Mutations in a Minibinder for a LysR Family Regulator

The target is a DNA-binding transcriptional LysR family regulator from Moraxellaceae.

Target sequence: MNRRISLRQMEYFVGTAKHGSILAASEEVHISSPSISAAIAHIEKELEVQLFIRQHAKGLQLTPVGELLKKKCQRILDETSDLYAWAAEISSEVKGKLKLGCYIGAAPTLYSEVIQHYSQTFEQVEIDLNLDTPRMLMMSLLSNKLDLALTFDLQIDEKQVNFQPLASLPPYALVAANHPLASEKSVSLKTLSKLPMVLLDIPYSYEYFLSLFEQQGLTPNIHTQSHYVEIVKTMVANELGYSIFNTRPRVNTAMDGKELVRIPIQGNLRPMKIGIMTPINAHNTLLVKSFIQHCQRCFADGNIPGMSAL
Starting binder sequence: IEEFLRRLRFVSHFRNRDREFFFFLDERGDLYLYYRDRSNGDDDDYFLYYFDNDTGRPVLIFRRRR

Every structure and every outcome below is computed; none of it has been measured in an assay.

1. Q: The first mutant carries one mutation, Phe23Ile, in strand 2 of the binder. Phe23 packs against the target's Ile231, Thr234 and Met255. What does a smaller, non-aromatic side chain do here?

A: It is expected to hurt badly, and the starting design remains the incumbent. The model no longer settles on a way for the mutant to bind, so there are no new contacts to read. Isoleucine is still greasy, so the likely loss is the size and flat ring of phenylalanine.

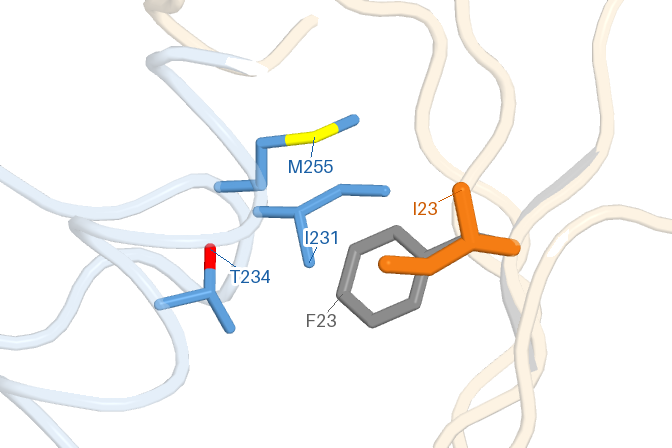
Close-up of Phe23Ile laid onto the earlier design's pose, with the old side chain in gray, the new one in orange and the target's Ile231, Thr234 and Met255 in blue. Throughout, dashed lines are the polar contacts of just the one model drawn; the text counts only contacts that most of the models share.

2. Q: Two mutations come together: Tyr49Trp in strand 4 and Asp54Val in a loop. Tyr49 rests on the target's Asp256, and Asp54 lies against its Tyr111. How does the pair fare?

A: This mutant ranks higher in the predictions and becomes the new incumbent, so both mutations are carried forward. Trp49 now reaches Met255 as well as Asp256, and Val54 stays against Tyr111, while the binder's Arg57 loses its contact with Val251. An uncharged side chain may suit Tyr111 better than aspartate does, but the pair is tested only as a pair.

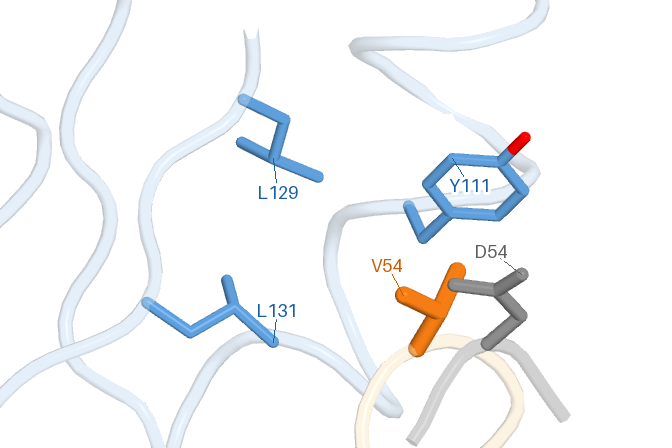
Close-up of Asp54Val, with the target's Tyr111, Leu129 and Leu131.

3. Q: The next mutant combines Arg9Phe in strand 1, Leu31Val in strand 3 and Val54Ile in the loop. Arg9 only grazes the target's Tyr228, Leu31 packs on Ile231 and Met255, and Val54 sits on Tyr111. Do these changes in greasy bulk help?

A: They are predicted to be deleterious together, and the incumbent stays. Phe9 finds no lasting partner on the target, Val31 keeps Met255 but loses Ile231, and Ile54 holds Tyr111. The binder's Val11 picks up Ile231. The shorter valine at position 31 may leave a gap, though the trio hides which mutation matters.

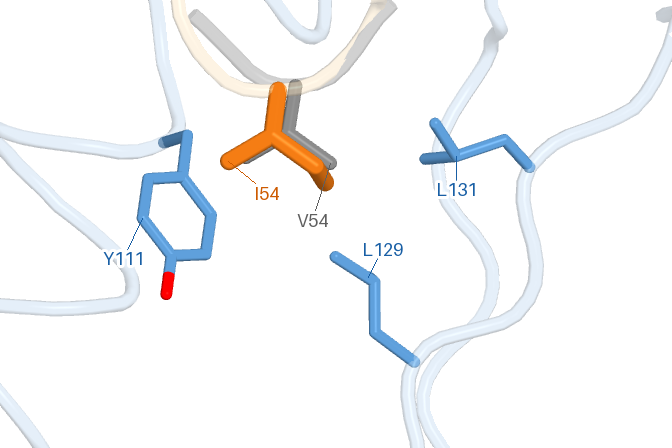
Close-up of Val54Ile, with the target's Tyr111, Leu129 and Leu131.

4. Q: Here Arg17Tyr, Phe23Gly and Asn53Asp arrive at once. Arg17, in a loop, forms a salt bridge with the target's Glu239; Phe23 covers Ile231, Thr234 and Met255; Asn53, in another loop, touches Ile104. What happens to the predicted complex?

A: The mutant ranks far lower, with no dependable binding pose, and the incumbent is kept. Glycine has no side chain to replace the phenylalanine, and tyrosine cannot supply arginine's positive charge to Glu239. Either could contribute; the test does not separate them, or clear Asp53.

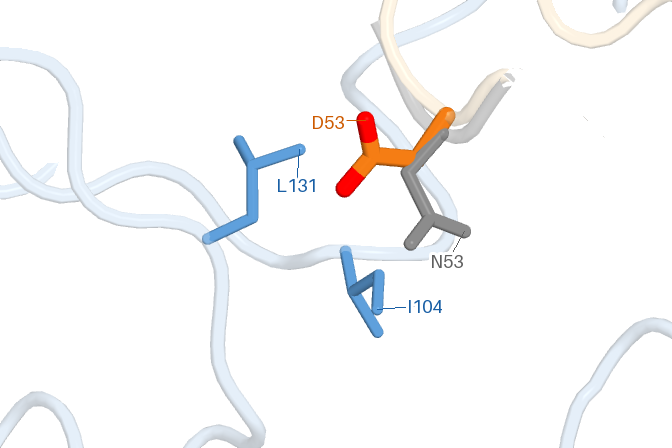
Close-up of Asn53Asp laid onto the earlier design's pose, with the target's Ile104 and Leu131.

5. Q: Asn16Asp in strand 1 is paired with Leu31Ile in strand 3. The side chain of Asn16 hydrogen-bonds to the backbone of the target's Asn238 and packs on Leu240, while Leu31 packs on Ile231 and Met255. Can such close relatives stand in?

A: The modelled interaction gets weaker, so neither mutation is kept. Asp16 makes only slight contact with Asn238, and Ile31 holds Met255 but trades Ile231 for Glu230. The lost hydrogen bond and the altered greasy contact are both plausible causes.

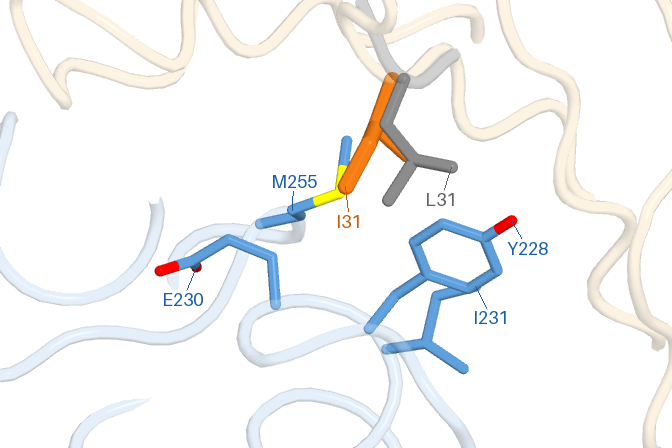
Close-up of Leu31Ile, with the target's Tyr228, Glu230, Ile231 and Met255.

6. Q: Two phenylalanines change in this mutant: Phe21Met in strand 2 and Phe51Thr in strand 4. Phe21 packs on the target's Thr234, Asn238 and Asp256; Phe51 packs on Glu230 and Met255. Are the rings needed?

A: The pair is expected to hurt, and the incumbent stands. Met21 gives up Thr234 but keeps Asn238 and Asp256, while Thr51 still meets both of its partners. Losing two rings probably thins the packing, though the share of each mutation is unknown.

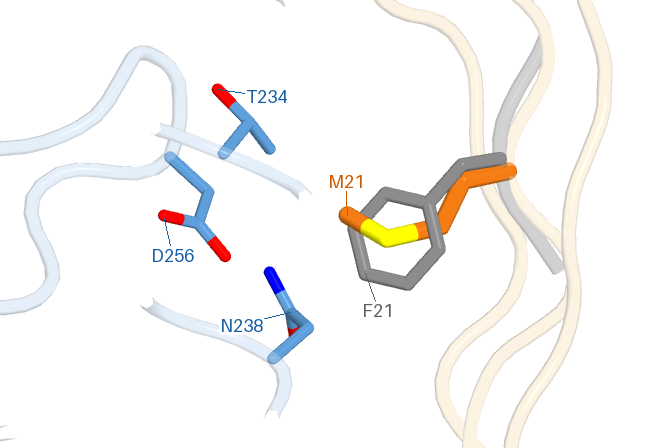
Close-up of Phe21Met, with the target's Thr234, Asn238 and Asp256.

7. Q: Now Phe14Pro in strand 1, Phe51Arg in strand 4 and Gly56Ile in strand 5 are made together. Phe14 packs on the target's Thr234, Met235, Asn238 and Leu240, Phe51 on Glu230 and Met255, and Gly56 has little more than a brush with Pro108. How does the mutant rank?

A: Far lower, and the incumbent is unchanged. The predicted complex loses its definition, leaving no contacts to trust. Proline is a poor fit for a strand and lacks the aromatic ring of Phe14, so it is a natural suspect, but the other two mutations are not ruled out.

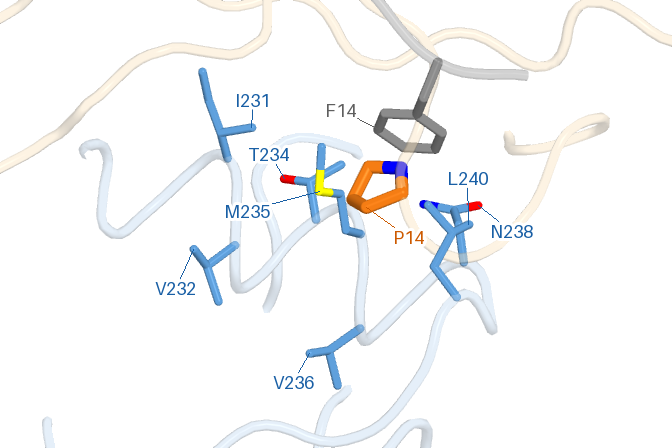
Close-up of Phe14Pro laid onto the earlier design's pose, with the target's Ile231, Val232, Thr234, Met235, Val236, Asn238 and Leu240.

8. Q: Phe51His is tested alone. Phe51, in strand 4, lies against the target's Glu230 and Met255. Does a smaller, more polar ring serve as well?

A: It is predicted to be neutral, and the incumbent is retained. His51 packs on the same two residues. Histidine is still a flat aromatic ring, which may be why so little changes.

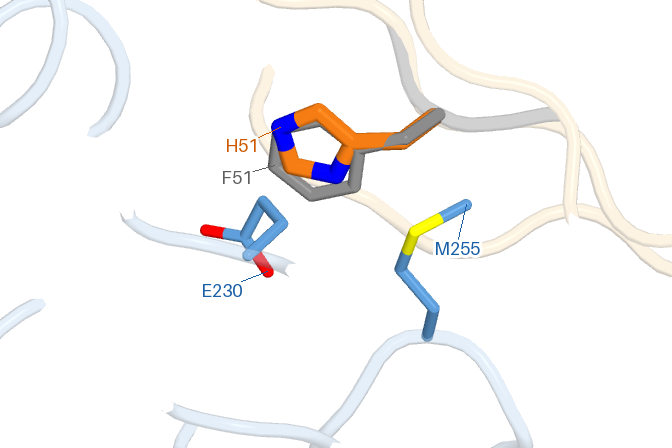
Close-up of Phe51His, with the target's Glu230 and Met255.

9. Q: Trp49Gln, also alone, revisits strand 4, where Trp49 packs on the target's Met255 and Asp256. What is lost with the large ring?

A: Very little, by this prediction: the mutant ranks level with the incumbent, which stays. Gln49 has only light contact with Met255 and Asp256, and the binder's Phe23 loses Met255. Yet Ser12 gains Ile231, Asn16 packs on Asn238 and Arg19 packs on Lys258, and these shifts may offset the loss.

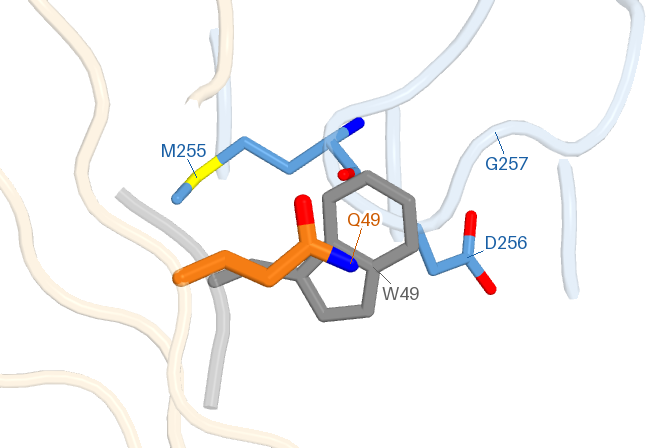
Close-up of Trp49Gln, with the target's Met255, Asp256 and Gly257.

10. Q: Three strand 2 positions change together: Arg19Lys, Phe21Leu and Leu25Asp. Arg19 sits near the target's Lys258, a like charge; Phe21 packs on Thr234, Asn238 and Asp256; Leu25 packs on Tyr228. Does the strand tolerate this?

A: The mutations are predicted to be strongly deleterious as a set, and the incumbent holds its place. No reliable pose emerges. Lysine keeps arginine's charge, so the likelier trouble is the lost ring at 21 or the charged aspartate replacing a greasy leucine at 25.

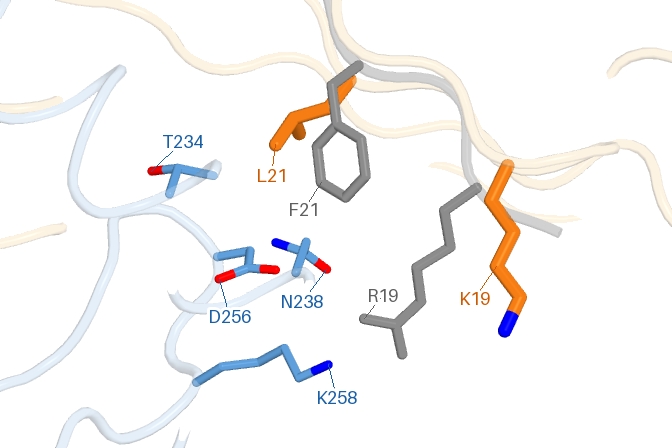
Close-up of Phe21Leu and Arg19Lys laid onto the earlier design's pose, with the target's Thr234, Asn238, Asp256 and Lys258.

11. Q: Arg19Tyr stands alone. Arg19 places its positive charge close to that of the target's Lys258. Does removing the like charge bring relief?

A: No: the mutant ranks far lower, and Arg19 remains in the incumbent. Tyr19 does pack on Lys258, but Asn16 loses its hydrogen bond to the backbone of Asn238, Phe23 loses Met255 and Trp49 loses Asp256. The bulky ring may disturb its neighbors, though the contacts do not show why the drop is so large.

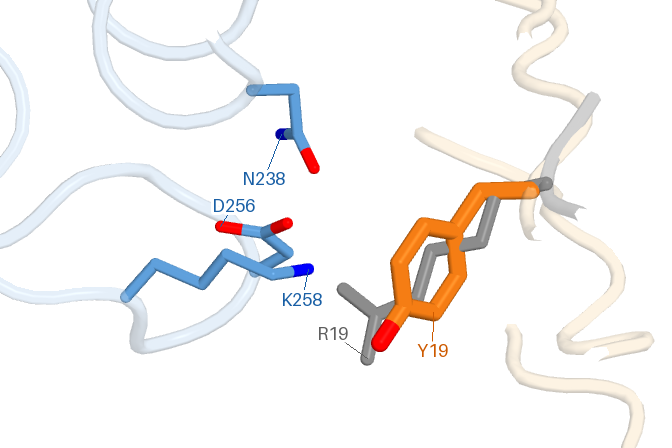
Close-up of Arg19Tyr, with the target's Asn238, Asp256 and Lys258.

12. Q: Leu25Val in strand 2 joins Val54Trp in the loop. Leu25 packs on the target's Tyr228, and Val54 on Tyr111. Does trimming one side chain and enlarging the other pay off?

A: The predicted ranking hardly moves, so the incumbent stays. Val25 keeps Tyr228, and Trp54 touches Leu129 and Leu131 as well as Tyr111. The binder's Asn53 also gains Leu131, and Arg57 gains Val251. The contacts alone do not explain why this wider reach brings no gain.

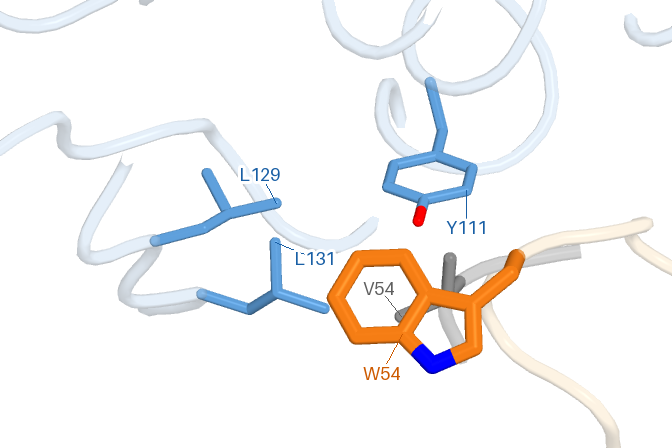
Close-up of Val54Trp, with the target's Tyr111, Leu129 and Leu131.

13. Q: Phe14Tyr, Tyr35Leu and Val54Thr come as a trio. Phe14 packs on the target's Thr234, Met235, Asn238 and Leu240, Tyr35 in strand 3 on Asp256, and Val54 on Tyr111. What is the combined effect?

A: About even with the incumbent, which is not replaced. Tyr14 keeps only Leu240, Leu35 hardly meets Asp256, Thr54 stays on Tyr111, and Asn16 loses its hydrogen bond to the backbone of Asn238. So many lost contacts would suggest a weaker prediction; the contacts do not account for the tie.

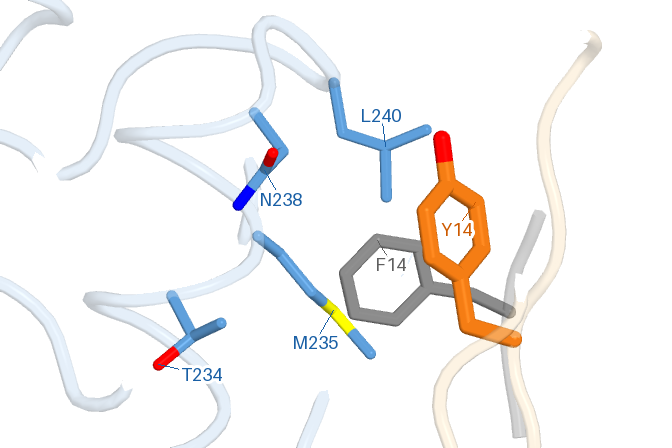
Close-up of Phe14Tyr, with the target's Thr234, Met235, Asn238 and Leu240.

14. Q: This mutant has Arg17Ser in a loop, Leu25Phe in strand 2 and Leu31Glu in strand 3. Arg17 pairs with the target's Glu239, Leu25 packs on Tyr228, and Leu31 on Ile231 and Met255. How well does the interface hold?

A: It does not hold in the model: there is a large predicted loss and no trustworthy pose, so the incumbent continues. Serine cannot form the salt bridge, and glutamate puts a charge where leucine met greasy residues. Both probably harm, but neither is isolated from Leu25Phe.

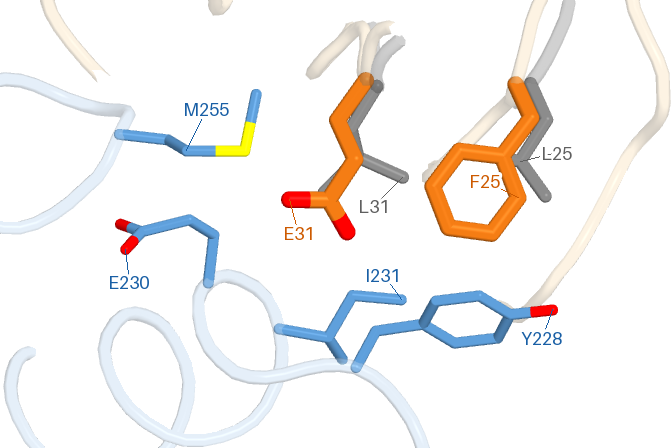
Close-up of Leu31Glu and Leu25Phe laid onto the earlier design's pose, with the target's Tyr228, Glu230, Ile231 and Met255.

15. Q: Leu33Lys is a single mutation in strand 3. Leu33 packs on the target's Met255 and Asp256. Could a positive charge exploit the nearby aspartate?

A: The prediction says no, by a wide margin, and the incumbent keeps Leu33. The mutant's placement on the target cannot be modelled with confidence. Greasy contact with Met255 probably matters more here than any attraction to Asp256.

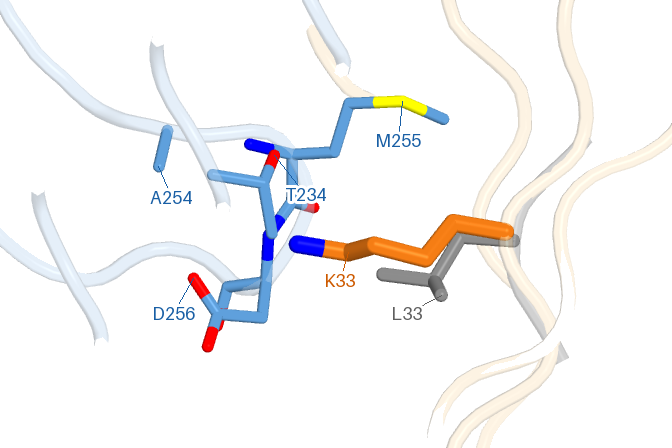
Close-up of Leu33Lys laid onto the earlier design's pose, with the target's Thr234, Ala254, Met255 and Asp256.

16. Q: Tyr35Arg, alone, also brings a positive charge to strand 3. Tyr35 packs on the target's Asp256. Is this a better place for it?

A: The mutation is predicted to be beneficial, and the mutant becomes the incumbent with Arg35 in place. Arg35 forms a salt bridge with Asp256. Opposite charges are the likely reason for the gain.

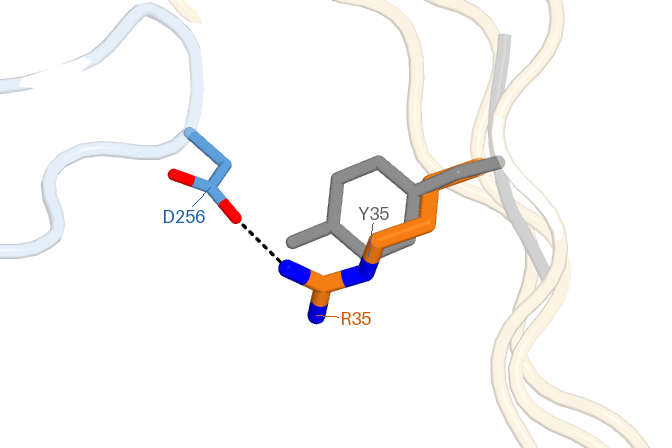
Close-up of Tyr35Arg, with the target's Asp256.

17. Q: The last mutant joins Ser12Gln and Asn16Ala in strand 1 with Pro58Val in strand 5. Ser12 has faint contact with the target's Ile231 and Met235, Asn16 hydrogen-bonds to the backbone of Asn238, and Pro58 packs on Met255. Does the trade favor the binder?

A: The modelled interaction gets stronger, and all three mutations enter the incumbent. Gln12 hydrogen-bonds to Ser226 and to the backbone of Gln225, and packs on Ile231 and Met235. Ala16 has only marginal contact with Asn238 and Leu240, Val58 stays on Met255, Thr55 gains Tyr111, and Phe14 loses Asn238. The longer, polar Gln12 plausibly outweighs the lost Asn16 bond, but the three are not tested apart.

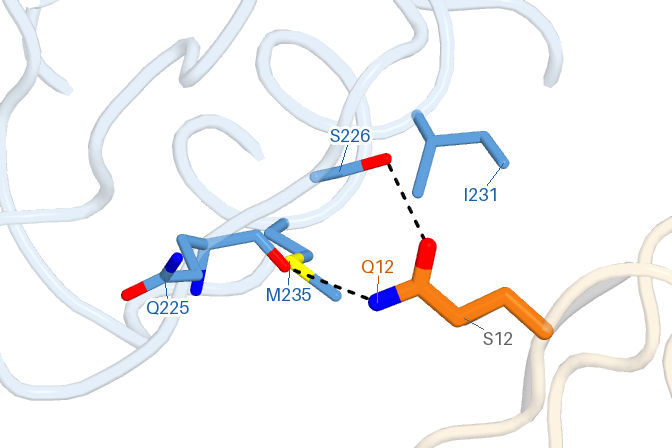
Close-up of Ser12Gln, with the target's Gln225, Ser226, Ile231 and Met235.

The last incumbent is the best design overall, and it ranks far above the start in the predictions. It carries Ser12Gln, Asn16Ala, Tyr35Arg, Tyr49Trp, Asp54Val and Pro58Val.

Final binder sequence: IEEFLRRLRFVQHFRARDREFFFFLDERGDLYLYRRDRSNGDDDDYFLWYFDNVTGRVVLIFRRRR

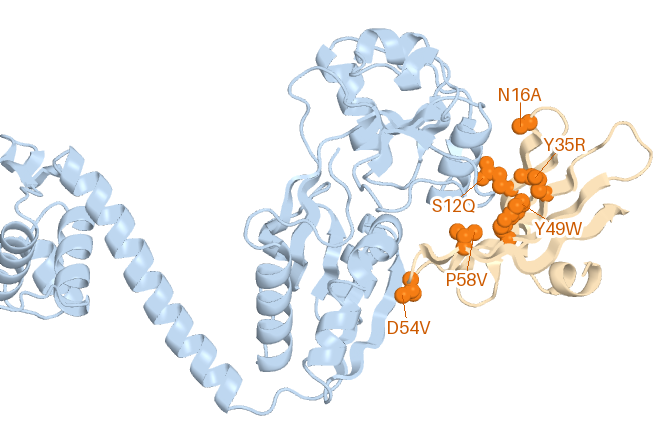
The whole final complex, with the target in pale blue, the binder in pale orange and the side chains that differ from the start as orange spheres.

What this target wants from a binder

The predictions favor a greasy, partly aromatic center facing the target's Ile231, Thr234 and Met255. Position 23 wants phenylalanine, since isoleucine alone is costly, and position 33 wants leucine rather than lysine. Leucine is also the safest choice at 31, where valine, isoleucine and glutamate all appear in losing mutants, though never alone. Phenylalanine at 14 and 21 is best kept, with less certainty; tyrosine at 14 is tolerated in one combination. Position 51 accepts histidine as well as phenylalanine, and position 49 does not depend on tryptophan.

Charge pays when it meets its opposite at the right spot. Arg35 facing Asp256 is the clearest case, and Arg17 facing Glu239 is worth keeping, although its replacements are tested only in groups. Arg19 should stay despite the nearby Lys258, for reasons the contacts leave open.

At the edges, position 54 seems to prefer an uncharged side chain beside Tyr111, with little sign that a larger one adds anything. Position 25 can be leucine or valine against Tyr228. Glutamine at 12 is a promising polar contact for Gln225 and Ser226, but its benefit is not separated from Asn16Ala and Pro58Val. Above all, the predictions advise against shrinking Phe23 or placing a charge at Leu33.